Designing a minibinder against a cupin type-2 domain

A tryptophan on a beta strand, beside loops rich in glycine and alanine, is the most distinctive residue of this site. The target is a cupin type-2 domain-containing protein from the Terrabacteria group, and the binder is a helical chain of 64 residues. All structures and binding effects here are computed, not measured, and may be mistaken.

Target sequence: MPIEVRRFGVGFRRPEGPPGTHGLTGQVIHSDGRGVVSELAFSRGGAIAPHDNPNTTWFCVIEGGGWVLVGDERRRVAAGEAVLWPAGVTHAAWTDHGEMRAIVVEFAGADDAGPPAILEGAGRRLGPGASARPVRGEGRLAERPVDPDRLDRTSGEPL

Starting binder: SNRRYAKSMIKFLKRELKVGDYTPEEAAKIRNLIEELEKAVESGDEEGAEELFKVFIELMRSLD

Computed backbone of the complex, before any changes:
């Protein structure tokens, strides 16, 4: 059985986002009934406008940095940091002078309860509004690379 | 809805005025945006609120 590989990054992203978004490109890497893994890239001065999402989402910065707003707080973030976007909580993100890239992991639904079993290292629950347990559901092994013209953009984070 | 997002922005901006160290000019910009967001919430002006979100982002950049 061949290893399934999906390419992402430069050349695979397209302009997307909720109304008021600018300087943002995105791509779905994988989507199934359990969730969505995508990449977002912010140009200088880029922004995702304030919005919410019915799915619990992690915004994992992998390059550069910028700002996030979650609820009534804002914070600077940079590569190596991941931000919980809780289901139903208003959030936004933007850059000023730099660029930012993030891997976005959406879990289907709003289950923000931490895992009962503790994993490697400290094996501890994250603080309030931090982690969510993966939504249990039927997984598909891998979906073909998504044709941007055929993406379902009626739910989940903007791409 | 934009009403919910606008209320979140109002709450954030009011907190910034309370805890932030802004010049009088910066504080005036924050107050003006709060007032405009409150008007949009009260009137149910969804398009107006959406435009104010762009103003919000630009204001955040200027305060950085």
């Amino acid at each position: 059985m061949p290893i399934e590989v999906r390419r992402f990054g430069v050349g695979f992203r397209r302009p997307e986002g909720p109304p008021g978004t600018h300087g943002l490109t995105g791509q779905v890497i994988h989507s199934d009934g359990r969730g969505v893994v995508s990449e977002l890239a912010f140009s200088r001065g880029g922004a995702i406008a304030p919005h919410d999402n019915p799915n619990t989402t992690w915004f994992c910065v992998i390059e550069g940095g910028g700002w996030v707003l979650v609820g009534d707080e804002r914070r600077r973030v940079a590569a190596g940091e991941a931000v919980l976007w809780p289901a139903g909580v208003t959030h936004a993100a933007w850059t000023d002078h730099g660029e930012m890239r993030a891997i976005v992991v959406e879990f289907a639904g709003a289950d923000d309860a931490g895992p009962p079993a503790i994993l490697e290292g400290a094996g501890r629950r994250l603080g309030p509004g931090a982690s969510a347990r993966p939504v249990r559901g039927e997984g598909r092994l891998a979906e073909r690379p998504v044709d941007p013209d055929r993406l379902d953009r009626t739910s989940g984070e903007p791409l | 809805s934009n009403r919910r997002y606008a209320k979140s922005m109002i709450k954030f901006l009011k907190r910034e005025l309370k805890v932030g160290d802004y010049t009088p000019e910066e504080a005036a910009k924050i107050r003006n945006l709060i007032e405009e967001l409150e008007k949009a919430v009260e009137s149910g002006d969804e398009e107006g609120a959406e435009e104010l979100f762009k103003v919000f982002i630009e204001l955040m950049r200027s305060l950085d």

At the start, binder helix 1 runs across the target's P50, D52, L69 and T90. Helix 3 lies against that tryptophan, W94, and reaches the backbone of target G45, G46 and T95.

1. Y22E leaves predicted affinity about the same. The tyrosine, in a binder loop, only grazes target R74, and the glutamate finds no steady partner despite its complementary charge. A salt bridge appears between binder R15 and target E73, but the starting design remains the current lead.

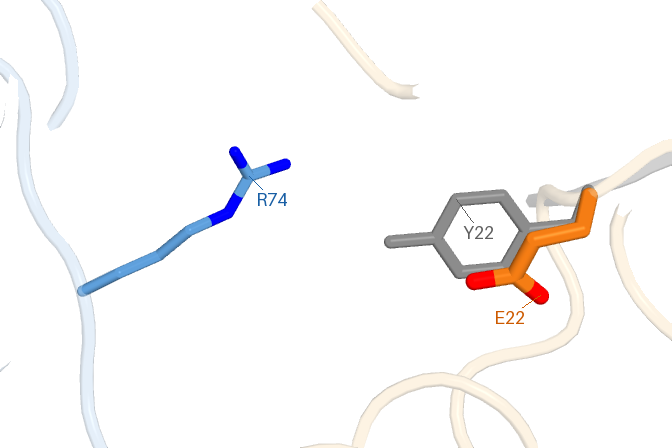
Y22E near target R74, with the old side chain in gray, the new one in orange and target residues in blue. These views use one predicted model apiece and draw its polar contacts as dashes; the text goes by what most predictions agree on, which may be fewer bonds.

2. F56L/D64E gives a predicted loss and is dropped. In the current lead, F56 on helix 3 brushes target L69, while the binder's terminal D64 rests against target W67, near the like charge of D96. The variant cannot be placed reliably, and the two edits cannot be judged separately.

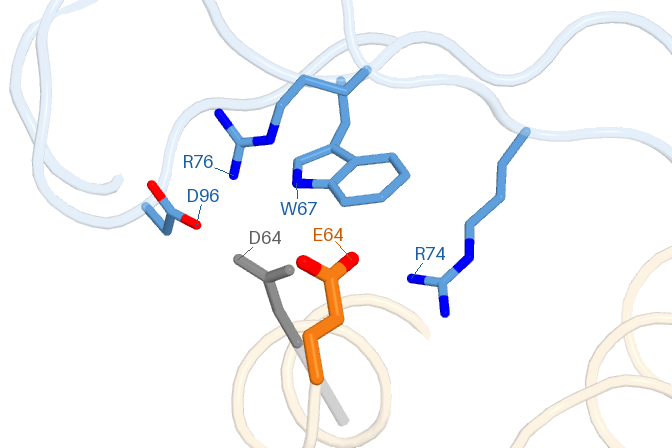
D64E laid onto the earlier design's pose, with target W67, R74, R76 and D96.

3. With F53L, predicted affinity is higher, and this design becomes the current lead. Leucine keeps the phenylalanine's contact with target P50. Binder I57 now reaches that proline too, and binder R15 gains a hydrogen bond to the backbone of target D72. The smaller side chain may let helix 3 settle more snugly.

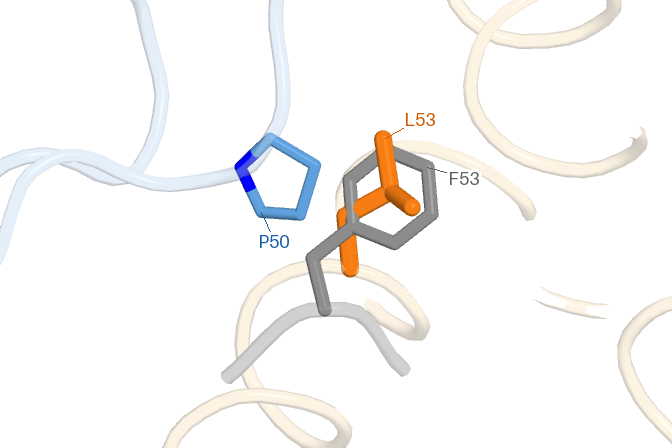
F53L beside target P50.

4. M60K is expected to hurt badly and is not kept. The methionine on helix 3 lies against target W94 and R74, and with lysine the model finds no convincing binding mode. Trading a greasy side chain for a positive charge beside an arginine is a plausible cause.

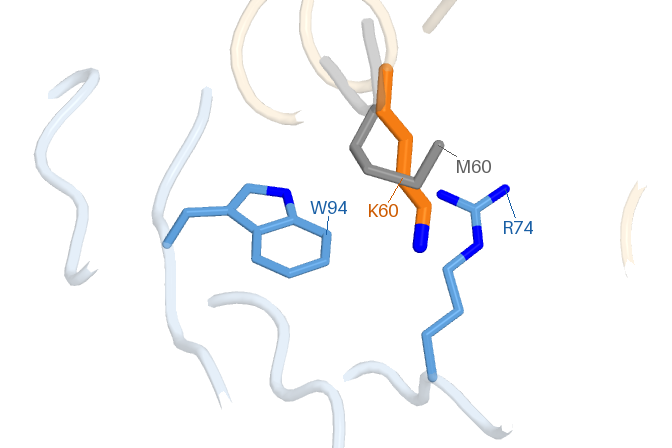
M60K laid onto the earlier design's pose, with target R74 and W94.

5. F56W/R61K brings a large predicted loss, so the current lead stands. Binder F56 now sits against target P50 and L69, and binder R61 hydrogen-bonds to the backbone of target G45, G46 and T95. The variant has no dependable pose. Tryptophan could crowd the first spot, or lysine could fit the second poorly.

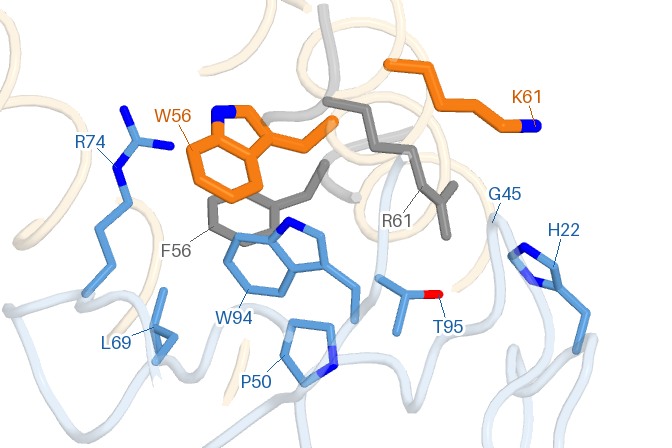
F56W/R61K laid onto the earlier design's pose, with target residues including G45, P50, L69 and T95.

6. R61A makes the binder far less likely to bind, by the model, and is discarded. Alanine has no polar group to replace the arginine's hydrogen bonds to the target backbone, and the placement becomes uncertain. Those bonds probably anchor the end of helix 3.

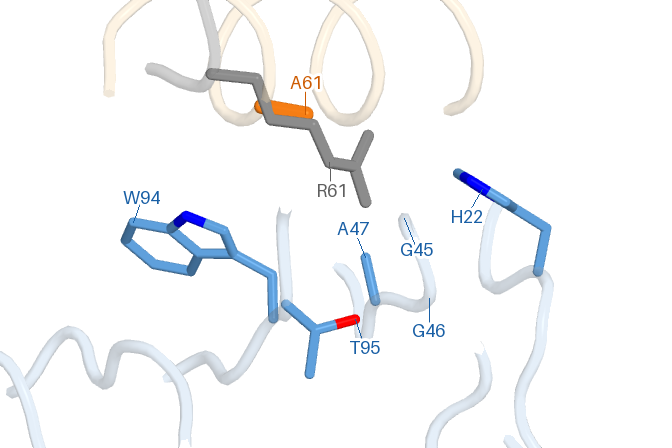
R61A with target H22, G45, G46, A47, W94 and T95.

7. For D64S, the predicted effect is negative, and the aspartate stays. In the current lead it touches target W67 and forms a salt bridge with target R74. Serine cannot supply that charge, which may contribute, though the variant's pose is too uncertain to tell.

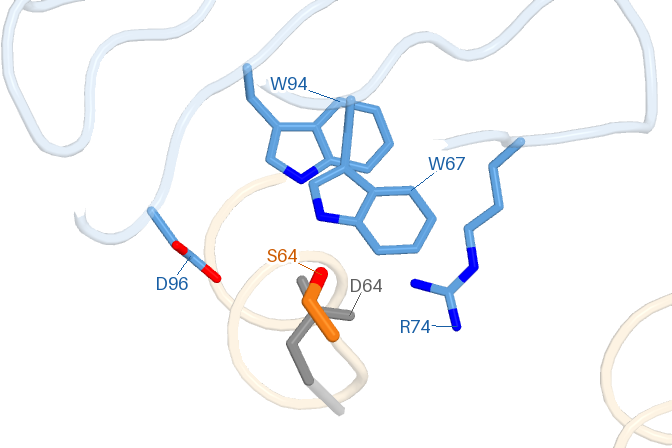
D64S with target W67, R74, W94 and D96.

8. Y5H/S8T yields a predicted gain and becomes the current lead. On helix 1, histidine keeps the tyrosine's contacts with target P50, H51 and D52, but hydrogen-bonds to T90 instead of D52. Threonine gives up the serine's hydrogen bond to target T90, still touches it, and adds contact with G71 and D72. Binder R4 gains a hydrogen bond to the backbone of target G88, while binder K11 and E16 form salt bridges with target D72 and R74, respectively. Helix 3 loses its contacts with target P19 and G20. Helix 1 seems better seated, though neither edit can take the credit alone.

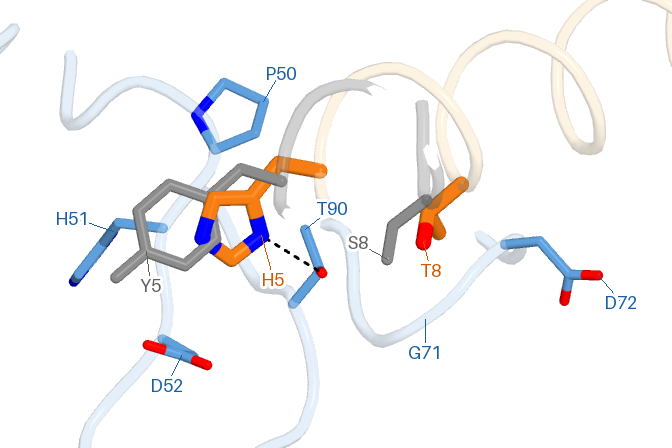
Y5H/S8T with target P50, H51, D52, G71, D72 and T90.

9. I57V makes little difference to predicted affinity, and isoleucine is retained. Valine, one carbon smaller, still meets target A47, A49 and W94 but no longer reaches P50. That contact appears dispensable, perhaps because other binder residues already cover the proline.

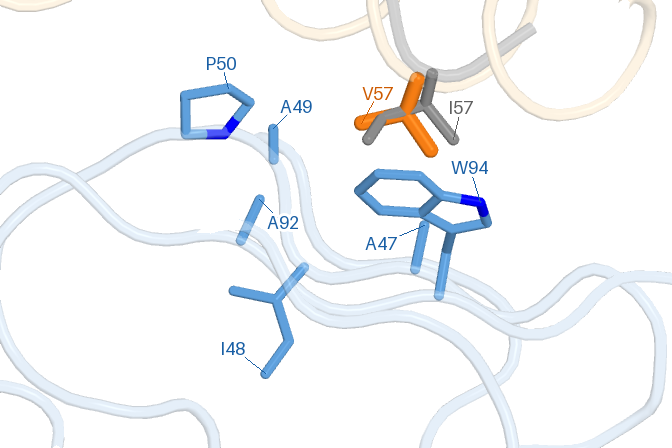
I57V with target A47, I48, A49, P50, A92 and W94.

10. Predicted affinity is lower with F12I, which is set aside. The phenylalanine on helix 1 spans target L69, D72 and R74, and isoleucine falls short of R74. Binder T8 also loses touch with target G71 and T90, as does binder F56 with target P50. The broad ring seems to help seat both helices.

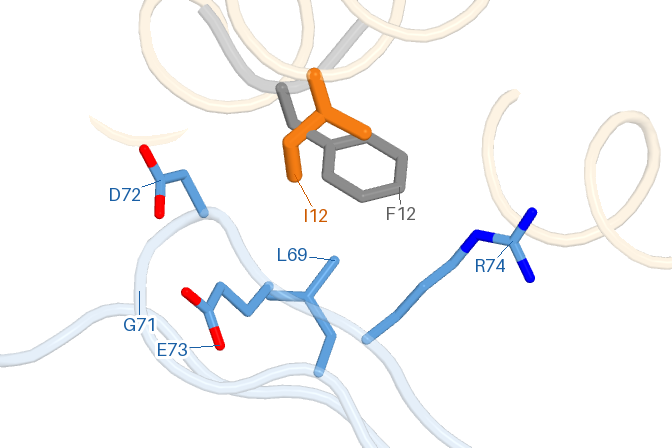
F12I with target L69, G71, D72, E73 and R74.

11. K11R is neutral by the model, so the current lead is unchanged. Arginine preserves the lysine's salt bridge with target D72. Nearby, binder R15 trades its hydrogen bond to the D72 backbone for a salt bridge with target E73. Either basic residue appears to suit this acidic edge.

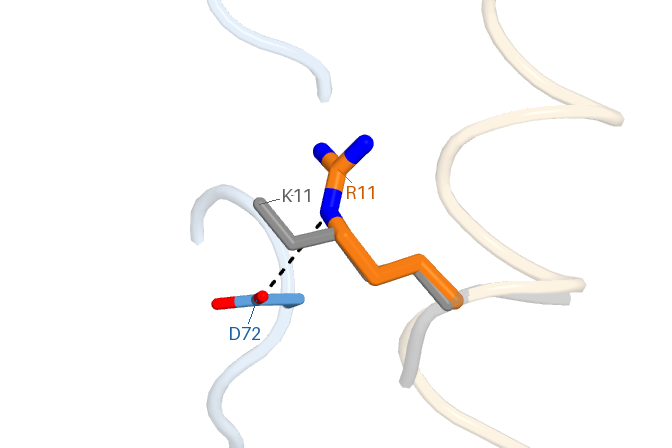
K11R beside target D72.

12. The predicted effect of M9Y is strongly negative, and methionine stays. It reaches from helix 1 to target P50 and L69, whereas the tyrosine variant has no trustworthy placement. A rigid ring with a polar tip probably fits this greasy spot less well than a flexible, nonpolar chain.

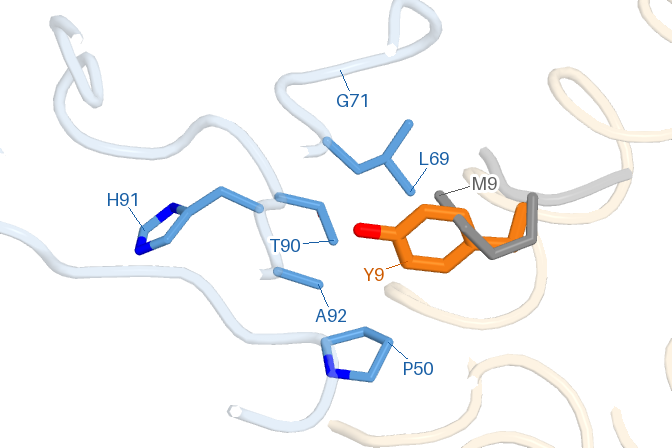
M9Y with target P50, L69, G71, T90, H91 and A92.

13. R61Q is expected to help and is carried forward as the current lead. Glutamine keeps the hydrogen bonds to the backbone of target G45, G46 and T95, and adds contact with W94. Read alongside R61A, this suggests that the position needs well-placed hydrogen-bonding groups and can do without a positive charge.

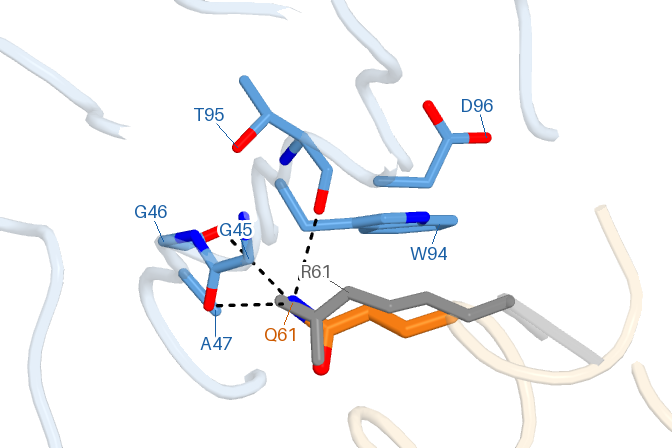
R61Q with target G45, G46, A47, W94, T95 and D96.

14. M9Q/K11M sharply lowers predicted affinity and is not adopted. The binder shifts to a different pose, with Q9 touching target P50 but no longer L69. Binder M11 lies against target L69 and D72, where the lysine in the current lead only skims D72. A polar amide on the greasy patch may be the trouble, but the edits are not tested apart.

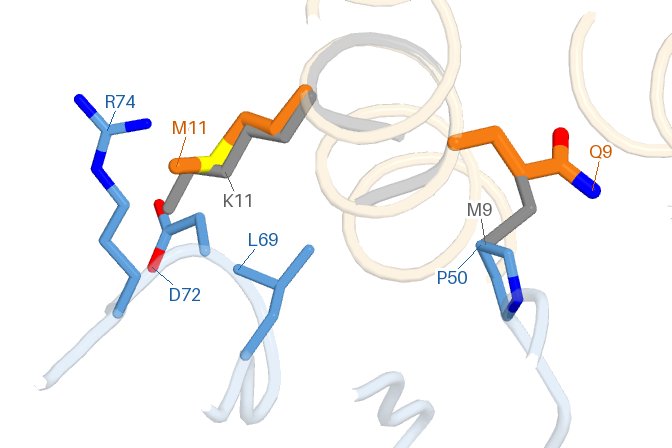
M9Q/K11M with the old binder laid onto the new pose, showing target P50, L69, D72 and R74.

15. With F12K/M60I, the predicted loss is large, and the current lead holds. Binder F12 and M60 both contact target R74, with the first also covering L69 and the second W94. No reliable pose emerges for the variant. Lysine could be repelled by R74, and branched isoleucine may lack methionine's reach, but their shares are unknown.

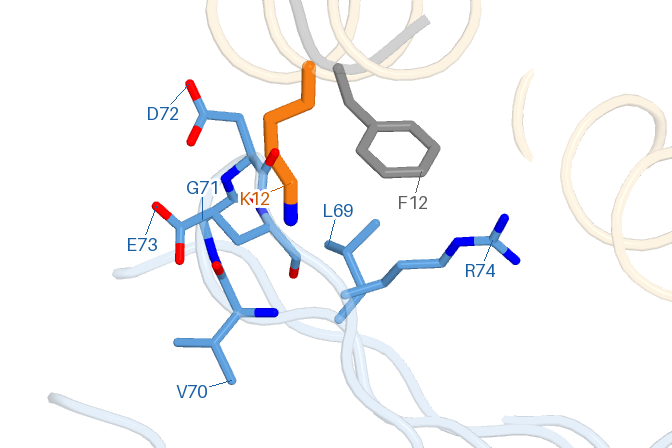
F12K laid onto the earlier design's pose, with target L69, V70, G71, D72, E73 and R74.

16. R15Y/F56N is much less likely to bind, by the model, and is left behind. Binder R15 makes a salt bridge and a backbone hydrogen bond with target D72, while binder F56 covers target P50 and L69. The edits remove a matching charge and a hydrophobic ring together, and either could explain why the binder is no longer placed with confidence.

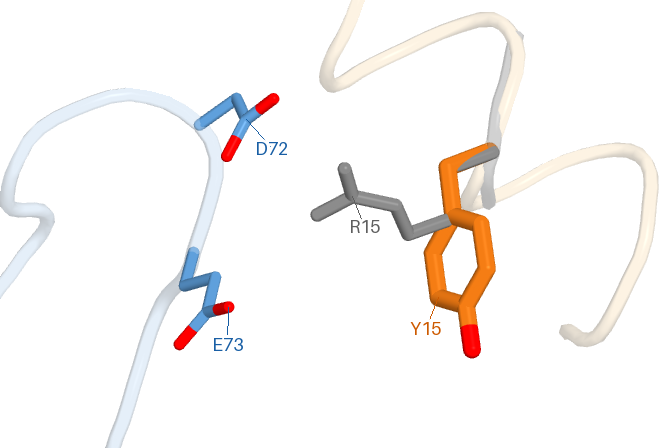
R15Y laid onto the earlier design's pose, with target D72 and E73.

The best design overall comes from design 13 and carries Y5H/S8T/F53L/R61Q. Its predicted binding is far better than that of the start, and its interface is modelled with confidence.

Final binder: SNRRHAKTMIKFLKRELKVGDYTPEEAAKIRNLIEELEKAVESGDEEGAEELLKVFIELMQSLD

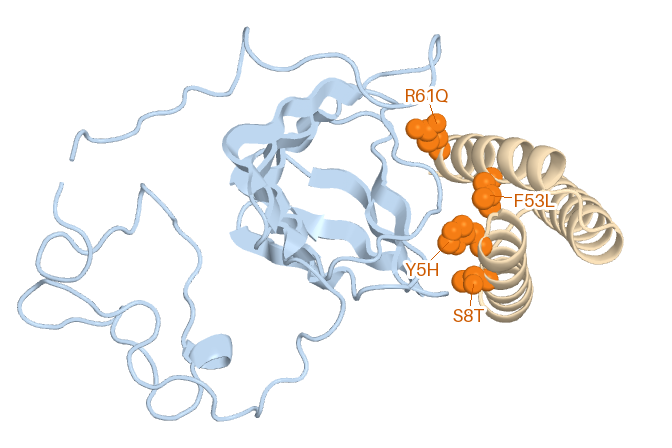
The final complex, with the target in pale blue, the binder in pale orange and the side chains that differ from the start as orange spheres.

The predictions favor a binder that covers the target's P50, L69 and W94 with closely fitted nonpolar side chains. On the binder, that means methionine at 9 and 60, phenylalanine at 12, leucine at 53, and isoleucine or valine at 57. Phenylalanine at 56 also looks worth keeping, although it is only ever changed alongside another edit.

Around this core, the model prefers glutamine at binder position 61 to hydrogen-bond with the backbone of target G45, G46 and T95, and histidine at 5 together with threonine at 8 beside target T90. Complementary charges line the rim, with binder R4 at target D52, binder R15 at target D72, and binder E16 at target R74. Binder position 11 accepts lysine or arginine, and 22 tolerates glutamate. Aspartate is preferred to serine at 64, though its partners vary between models, and in the final one it merely sits near the like-charged target D96.

The predictions argue against tyrosine at binder position 9, isoleucine at 12, lysine at 60 and alanine at 61. More broadly, they suggest keeping polar, charged or oversized side chains out of the nonpolar core and preserving the hydrogen bonds to the target's loop backbone.